The target was a cysteine dioxygenase family protein from Flexivirga. All structures and binding outcomes here were predicted by computer, not measured.

Target sequence: MTTITARLSPIVGPRDLDAITQLHTAAASHFAYDASRLERQWTVLSGDDDHVQVWAIAWPPGSSTGWHDHGTADGAFRVVQGTLREHVWIGYDAASDLPVGRGRHFTDSHVHDVRNETSQWAVSVHAYHPVLQSMTRYEVRDGQLVISGRDEEGSAW

Starting binder: MKDEERERIIKEIFRIAEEYIEIAGKEGNEEGLKMGKEFREQFSDAIDYNSPLWLLEYLLKVAREFLKVYKEEERRR

Computed backbone of the complex, before any changes:
């Protein structure tokens, strides 16, 4: 058994994506979303065609993603305005508030529902690697995650 | 592809961050100076020994855009 092969694998993981979100917080804070539209809005902040995609998302009060994963992508996000509440499925619904400056980073196995449960708009920056291709949607039924759908590239995230 | 190419890109990323800091400092732009120091730290956090070439090339693009935007905003002052 050789250890050399494991050392030489180039890895970009959730920590790298978290750092990328930090780099983009100033840009995301200048996202000029239309507050008269009461639906989530997105803009691309940066990216590399094959490897990484960075978005800002504006969240009207009461908006949410629903339970979902990120297909094969690792991800990170970070709040730059307002507060988001992240619900993570770990066999049950574990929720935490993410105020300005707080974020999460995760592997492709992460299933969550991100919600703006406040009366104010929120803005967050999101980074994914590789570029998002699909996501699976879930519902919680009788304490279990049940697949409820699948979104492909180009669907509302 | 080689360690030399990786080293060259990393050096350029930080040269750009230092240029940002230098310009903001010379202009007395306190907010800009704070931002430049934060970018330098954030680039340092994003890069390690195993960073693949595509990530370094991407971060170089990000650094160039940050400096470009700063200079455009400075011109308006």
């Amino acid at each position: 058994m050789t250890t050399i092969t494991a050392r030489l694998s180039p890895i970009v993981g959730p920590r790298d994506l978290d750092a990328i979100t930090q780099l983009h917080t100033a840009a995301a804070s200048h996202f000029a979303y239309d507050a008269s539209r009461l639906e989530r809005q997105w803009t691309v902040l940066s990216g590399d065609d094959d490897h990484v995609q960075v978005w800002a998302i504006a969240w009207p009060p009461g908006s949410s993603t629903g339970w979902h994963d990120h297909g094969t992508a690792d991800g990170a996000f970070r709040v730059v305005q307002g507060t988001l509440r992240e619900h993570v499925w770990i066999g049950y619904d574990a929720a935490s508030d993410l105020p300005v400056g707080r974020g999460r980073h995760f592997t492709d196995s992460h299933v969550h529902d991100v919600r703006n449960e406040t009366s104010q708009w929120a803005v967050s920056v999101h980074a994914y690697h590789p570029v998002l291709q699909s996501m699976t949607r879930y519902e919680v039924r009788d304490g279990q995650l049940v697949i409820s759908g699948r979104d492909e590239e180009g669907s509302a995230w | 592809m080689k360690d030399e190419e990786r080293e060259r890109i990393i050096k350029e990323i930080f040269r750009i961050a230092e240029e940002y800091i230098e310009i903001a400092g010379k202009e007395g732009n306190e907010e800009g100076l704070k931002m430049g120091k934060e970018f330098r730290e954030q680039f340092s956090d994003a890069i390690d020994y195993n960073s693949p070439l595509w990530l370094l090339e991407y971060l170089l693009k990000v650094a160039r855009e940050f400096l470009k935007v700063y200079k455009e905003e400075e011109r308006r002052r």

The 77-residue minibinder sat with its second and third helices against the target. From helix 2, Met35, Gln42 and Phe43 met a target helix bearing Gln22, Leu23 and Ala26. From helix 3, Trp54 lay against target Val12, His51, Val52 and His129, while Tyr58 and Lys61 hydrogen-bonded to a target strand at Ser46 and Gly47. This design was the first baseline.

## Step 1

Leu55 to Ser, Tyr58 to Phe and Phe66 to Asp made predicted binding much weaker. No reliable pose emerged. Tyr58 had hydrogen-bonded to target Ser46, Phe66 had covered target Leu23, and Leu55 had grazed target Val12 and Ile20. Removing a hydroxyl and two hydrophobic side chains probably cost helix 3 its hold.

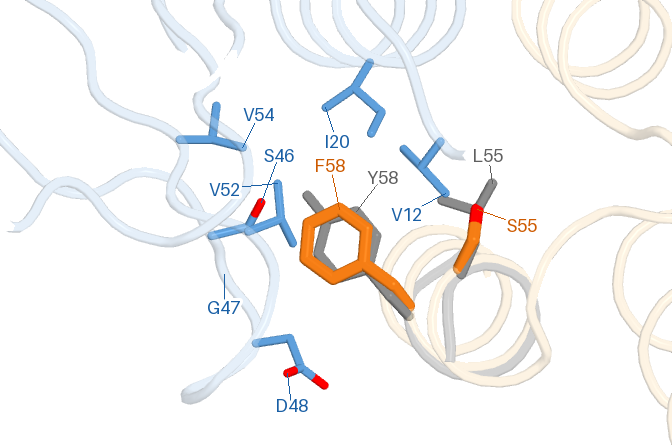
Tyr58 to Phe and Leu55 to Ser overlaid on the earlier pose, with old side chains gray, new ones orange and target residues, including Val12, Ile20 and Ser46, blue. The close-ups each come from a single predicted structure, whose polar contacts are dashed; the text counts only contacts that most of the models share.

## Step 2

With Gln42 to Leu and Phe43 to Met, predicted binding was stronger, and this became the baseline. Both helix 2 positions still met target Leu23, whose nonpolar side chain plausibly suited leucine better than glutamine. Binder Phe39 replaced Phe66 against that residue, and a like-charge approach between binder Asp48 and target Asp16 disappeared.

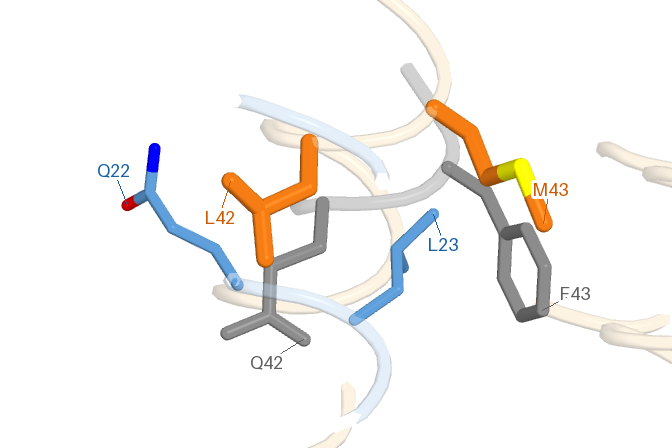
Gln42 to Leu and Phe43 to Met beside target Gln22 and Leu23.

## Step 3

Trp54 to Ile, Tyr58 to Asn and Lys61 to Tyr gave far weaker predicted binding. The binder could not be placed with confidence. The substitutions removed two aromatic groups that had rested on the target's strands, plus Lys61's salt bridge to target Asp48; any of these losses could have mattered.

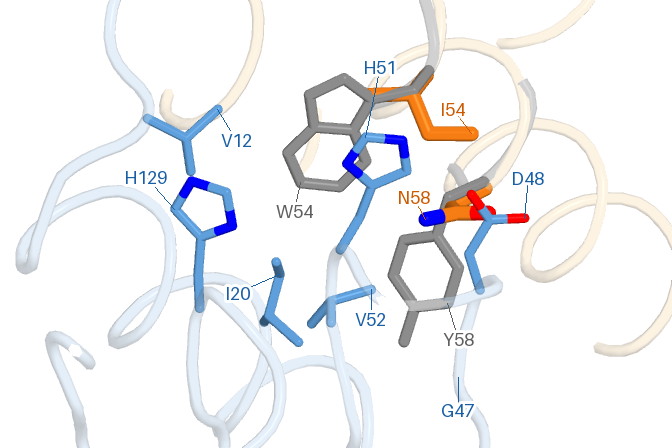
Tyr58 to Asn and Trp54 to Ile overlaid on the earlier pose, near target His51, Val52 and His129.

## Step 4

After Phe39 to Tyr, Leu42 to Trp and Trp54 to Met, predicted binding weakened sharply. There was no dependable pose to inspect. Larger side chains at 39 and 42 may have crowded target Leu23, while methionine lacked the flat ring that had lain against target His51 and His129.

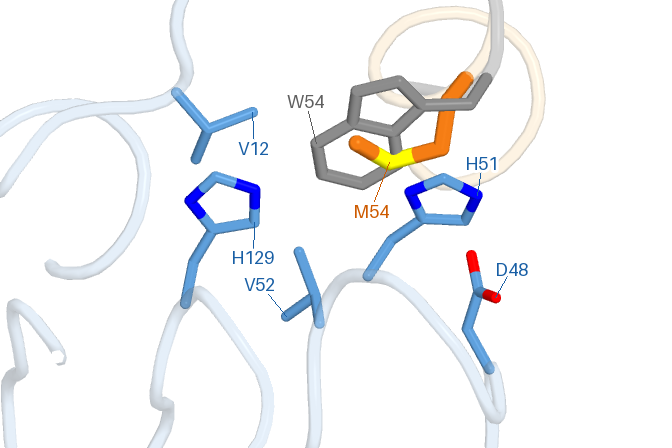
Trp54 to Met among target Val12, His51, Val52 and His129.

## Step 5

Glu38 to Thr, Val62 to Ile and Glu65 to Met strengthened predicted binding and were carried forward. Glu38 had made no lasting contact, whereas Thr38 nestled against target Ala19, Gln22 and Leu23. Ile62 only brushed target His24, where valine had packed, and Met65 found no steady partner. Compact threonine fitting the target helix seemed the likeliest explanation, though it was not tested alone.

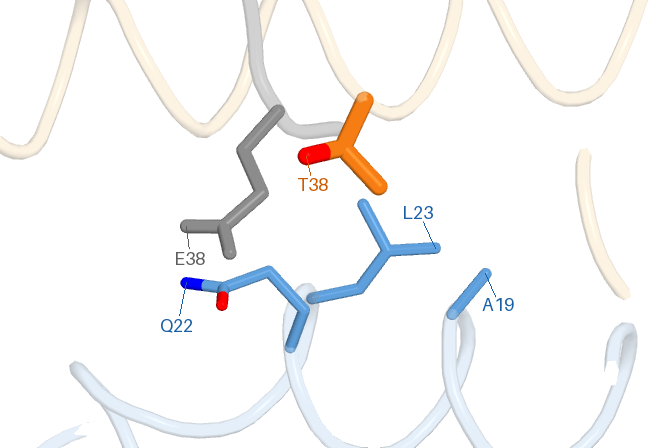
Glu38 to Thr near target Ala19, Gln22 and Leu23, with the old binder overlaid on the new pose.

## Step 6

Leu42 to Ala, Leu55 to Ala and Glu73 to Arg left predicted binding much weaker. No convincing complex formed. Leu42 had contacted target Ala19 and Leu23, and Leu55 target Val12; alanine was probably too short to cover these nonpolar spots. The charge reversal at 73, near target His30, may also have contributed.

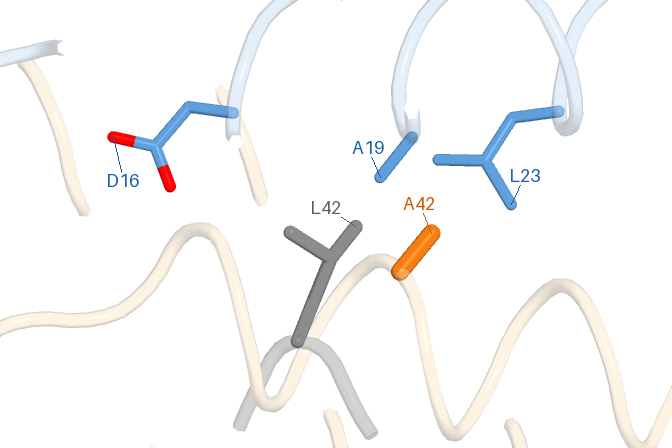
Leu42 to Ala overlaid on the earlier pose, beside target Asp16, Ala19 and Leu23.

## Step 7

For Lys34 to Asn, Phe39 to Leu and Arg77 to Gln, predicted binding was weaker. The shorter Asn34 lost lysine's contact with target Gln22. Leu39 still met target Leu23, perhaps with less surface than the ring had offered. Position 77 had no steady contact before or after.

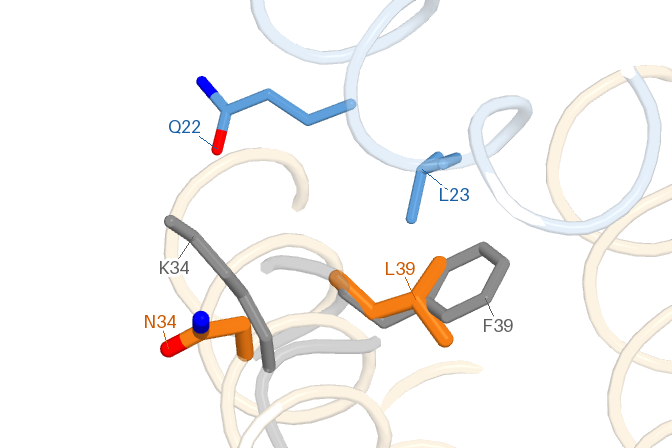
Phe39 to Leu and Lys34 to Asn beside target Gln22 and Leu23.

## Step 8

Asp48 to Trp, Trp54 to Leu and Ile62 to Leu in the binder greatly weakened predicted binding. Leu54 retained target Val12 and His51 but lost Val52 and His129, and the binder shifted. Trp48 hydrogen-bonded to target Asp16 and Leu62 settled against target Leu23 and His24, apparently without making up for the losses.

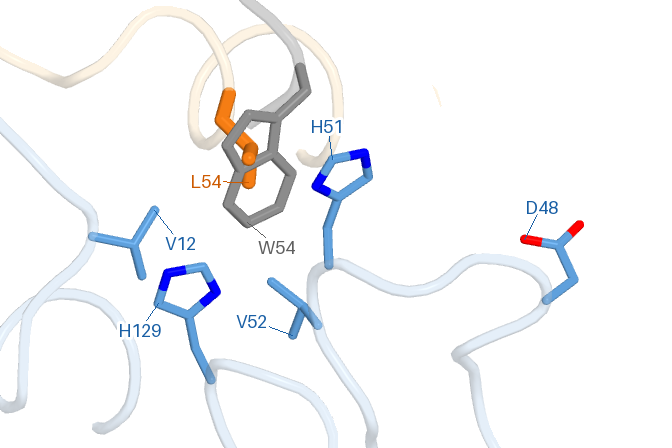
Trp54 to Leu among target Val12, His51, Val52 and His129.

## Step 9

Pairing Asn50 to Gln with Trp54 to Phe produced far weaker predicted binding. In the binder's loop, Gln50 leaned more firmly on target Pro10. Phe54 kept three of tryptophan's partners but lost target Val52, and helix 2 lost contacts with target Ala19 and Gln22. A single ring seemed too small to span the site.

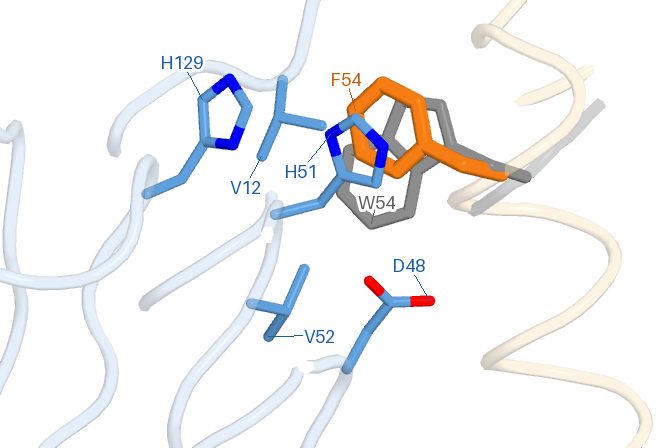
Trp54 to Phe among target Val12, His51, Val52 and His129.

## Step 10

With Pro52 to Asp and Glu73 to Arg, predicted binding was much weaker. Pro52 had rested on target Pro10 and Val12; Asp52 merely skimmed target Ile11, and the pose moved. Position 73 still only grazed target His30. Proline's rigidity may have helped position the loop before helix 3.

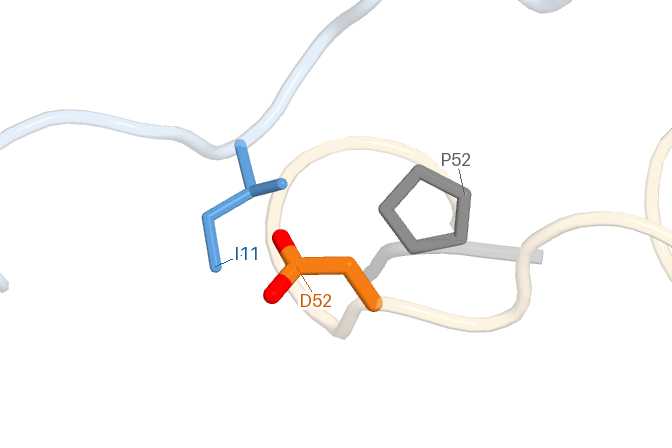
Pro52 to Asp near target Ile11, with the old binder overlaid on the new pose.

## Step 11

Met35 to Asp and Phe66 to Leu yielded stronger predicted binding and a new baseline. Asp35 stayed against target Leu23 and added a hydrogen bond to target Gln22, which now also bonded to binder Thr38. Position 66 moved from target His24 to Leu23. Polar partners for the amide and leucine against leucine could both have helped.

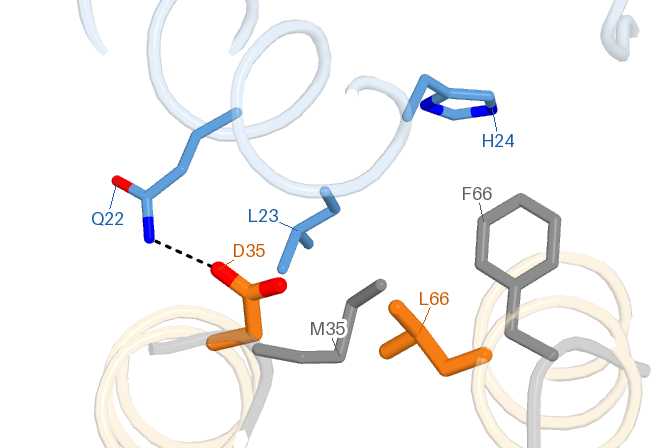
Met35 to Asp and Phe66 to Leu beside target Gln22, Leu23 and His24.

## Step 12

Asp35 to Thr and Tyr49 to Asn left predicted binding about the same, and the baseline stood. Thr35 lost the hydrogen bond to target Gln22, and Asn49 lost tyrosine's contact with target Ser9. Neither interaction appeared essential, which argued against crediting the previous gain to Asp35's bond alone.

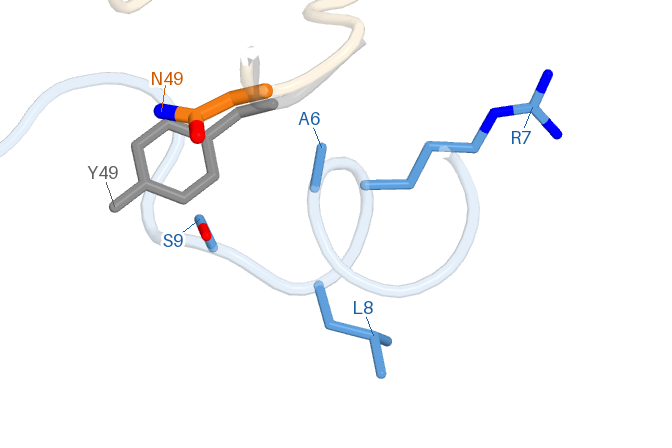
Tyr49 to Asn near target Leu8 and Ser9.

## Step 13

After Tyr49 to Arg and Tyr58 to Trp, predicted binding was essentially unchanged, and neither was kept. Arg49 traded contact with target Ser9 for a salt bridge to target Asp16. Trp58 preserved the bond to target Ser46 and reached target Ile20 and Val54, but binder Lys61 lost its bond to the target Gly47 backbone. Gains and losses may have cancelled.

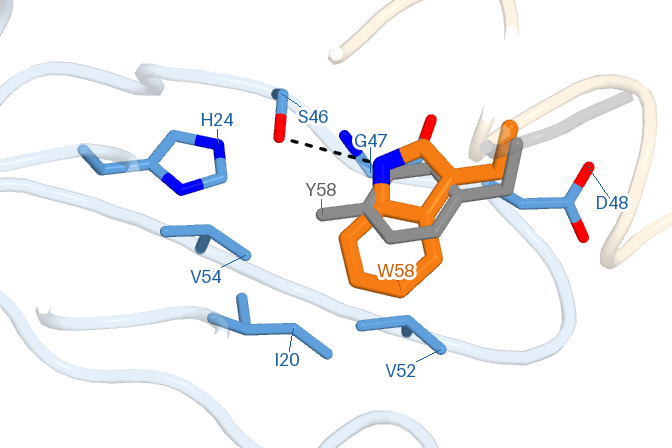
Tyr58 to Trp among target Ile20, Ser46, Val52 and Val54.

## Step 14

Asn50 to Tyr and Val69 to Leu weakened predicted binding. Neither residue at 50 engaged the target steadily. Val69 had touched target Ala26 and Ala27, whereas Leu69 met only the latter, and binder Lys61 lost its salt bridge. The longer side chain may have fitted these small alanines less closely.

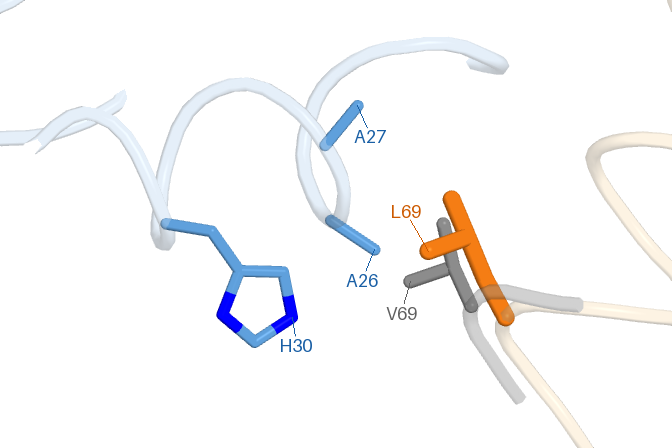
Val69 to Leu beside target Ala26, Ala27 and His30.

## Step 15

Combining Pro52 to Lys with Glu73 to Pro made predicted binding far weaker. Glu73's hydrogen bond and packing with target His30 vanished, and the binder changed position. Proline, lacking a backbone NH, probably also disturbed helix 3. Position 52 had no steady contact either way, so contacts could not explain its share.

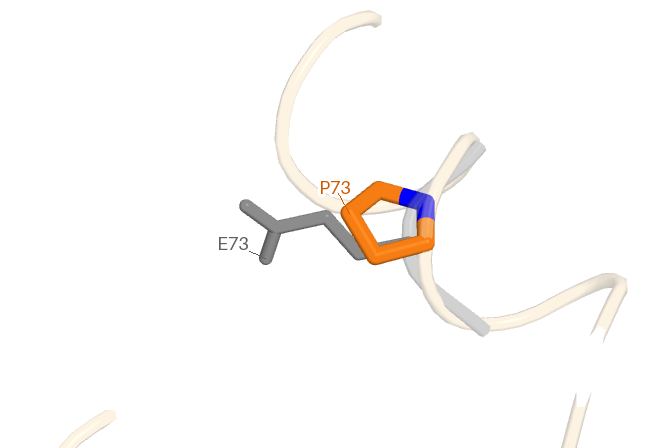
Glu73 to Pro, with the old binder overlaid on the new pose and no target residue near enough to draw.

## Step 16

With Asp35 to Asn, Tyr58 to Phe and Met65 to Glu, predicted binding was weaker. Asn35 still bonded to target Gln22 but left target Leu23. Phe58 lacked the hydroxyl for target Ser46, and Glu65 lost the contact methionine had by then made with target His24. These losses probably added up.

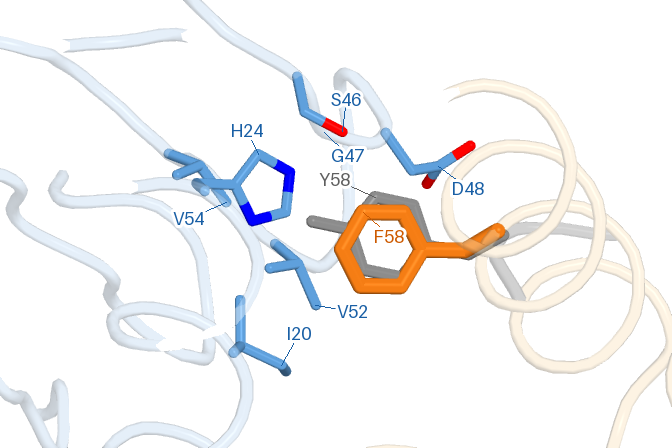
Tyr58 to Phe among target Ile20, Ser46, Gly47 and Val52.

## Resulting design

The best design was the step 11 baseline, with much stronger predicted binding than the start. It carried Met35 to Asp, Glu38 to Thr, Gln42 to Leu, Phe43 to Met, Val62 to Ile, Glu65 to Met and Phe66 to Leu.

Final binder: MKDEERERIIKEIFRIAEEYIEIAGKEGNEEGLKDGKTFRELMSDAIDYNSPLWLLEYLLKIARMLLKVYKEEERRR

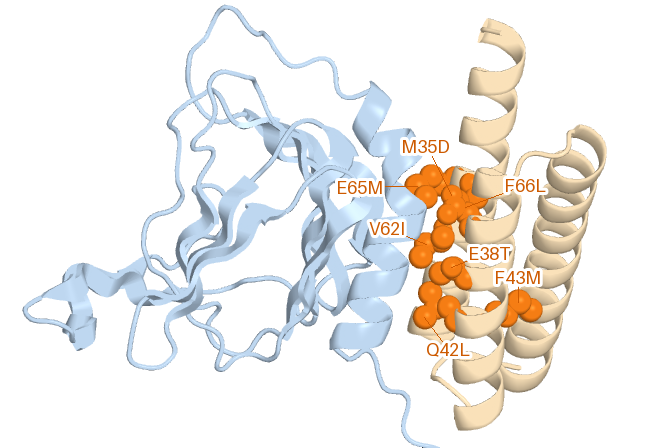
The final complex, with the target pale blue, the binder pale orange and side chains that differ from the start as orange spheres.

Because substitutions always came in groups, individual preferences remained inferences. At the target's strands, the predictions favored binder Trp54, a hydrogen-bonding aromatic at 58 (tyrosine or tryptophan) facing target Ser46, and Lys61 beside target Gly47 and Asp48.

Along the target helix, they favored hydrophobic binder residues at 39, 42, 62, 65 and 66, mostly around target Leu23 and His24. Threonine suited position 38 beside target Gln22, valine suited 69 against the two alanines, and glutamate suited 73 beside target His30. Binder positions 35 and 49 were more tolerant.

The predictions disfavored designs that shrank Trp54, Leu42 or Leu55, removed the hydrogen bond at 58, put acidic residues at 65 or 66, or replaced Pro52 and Glu73.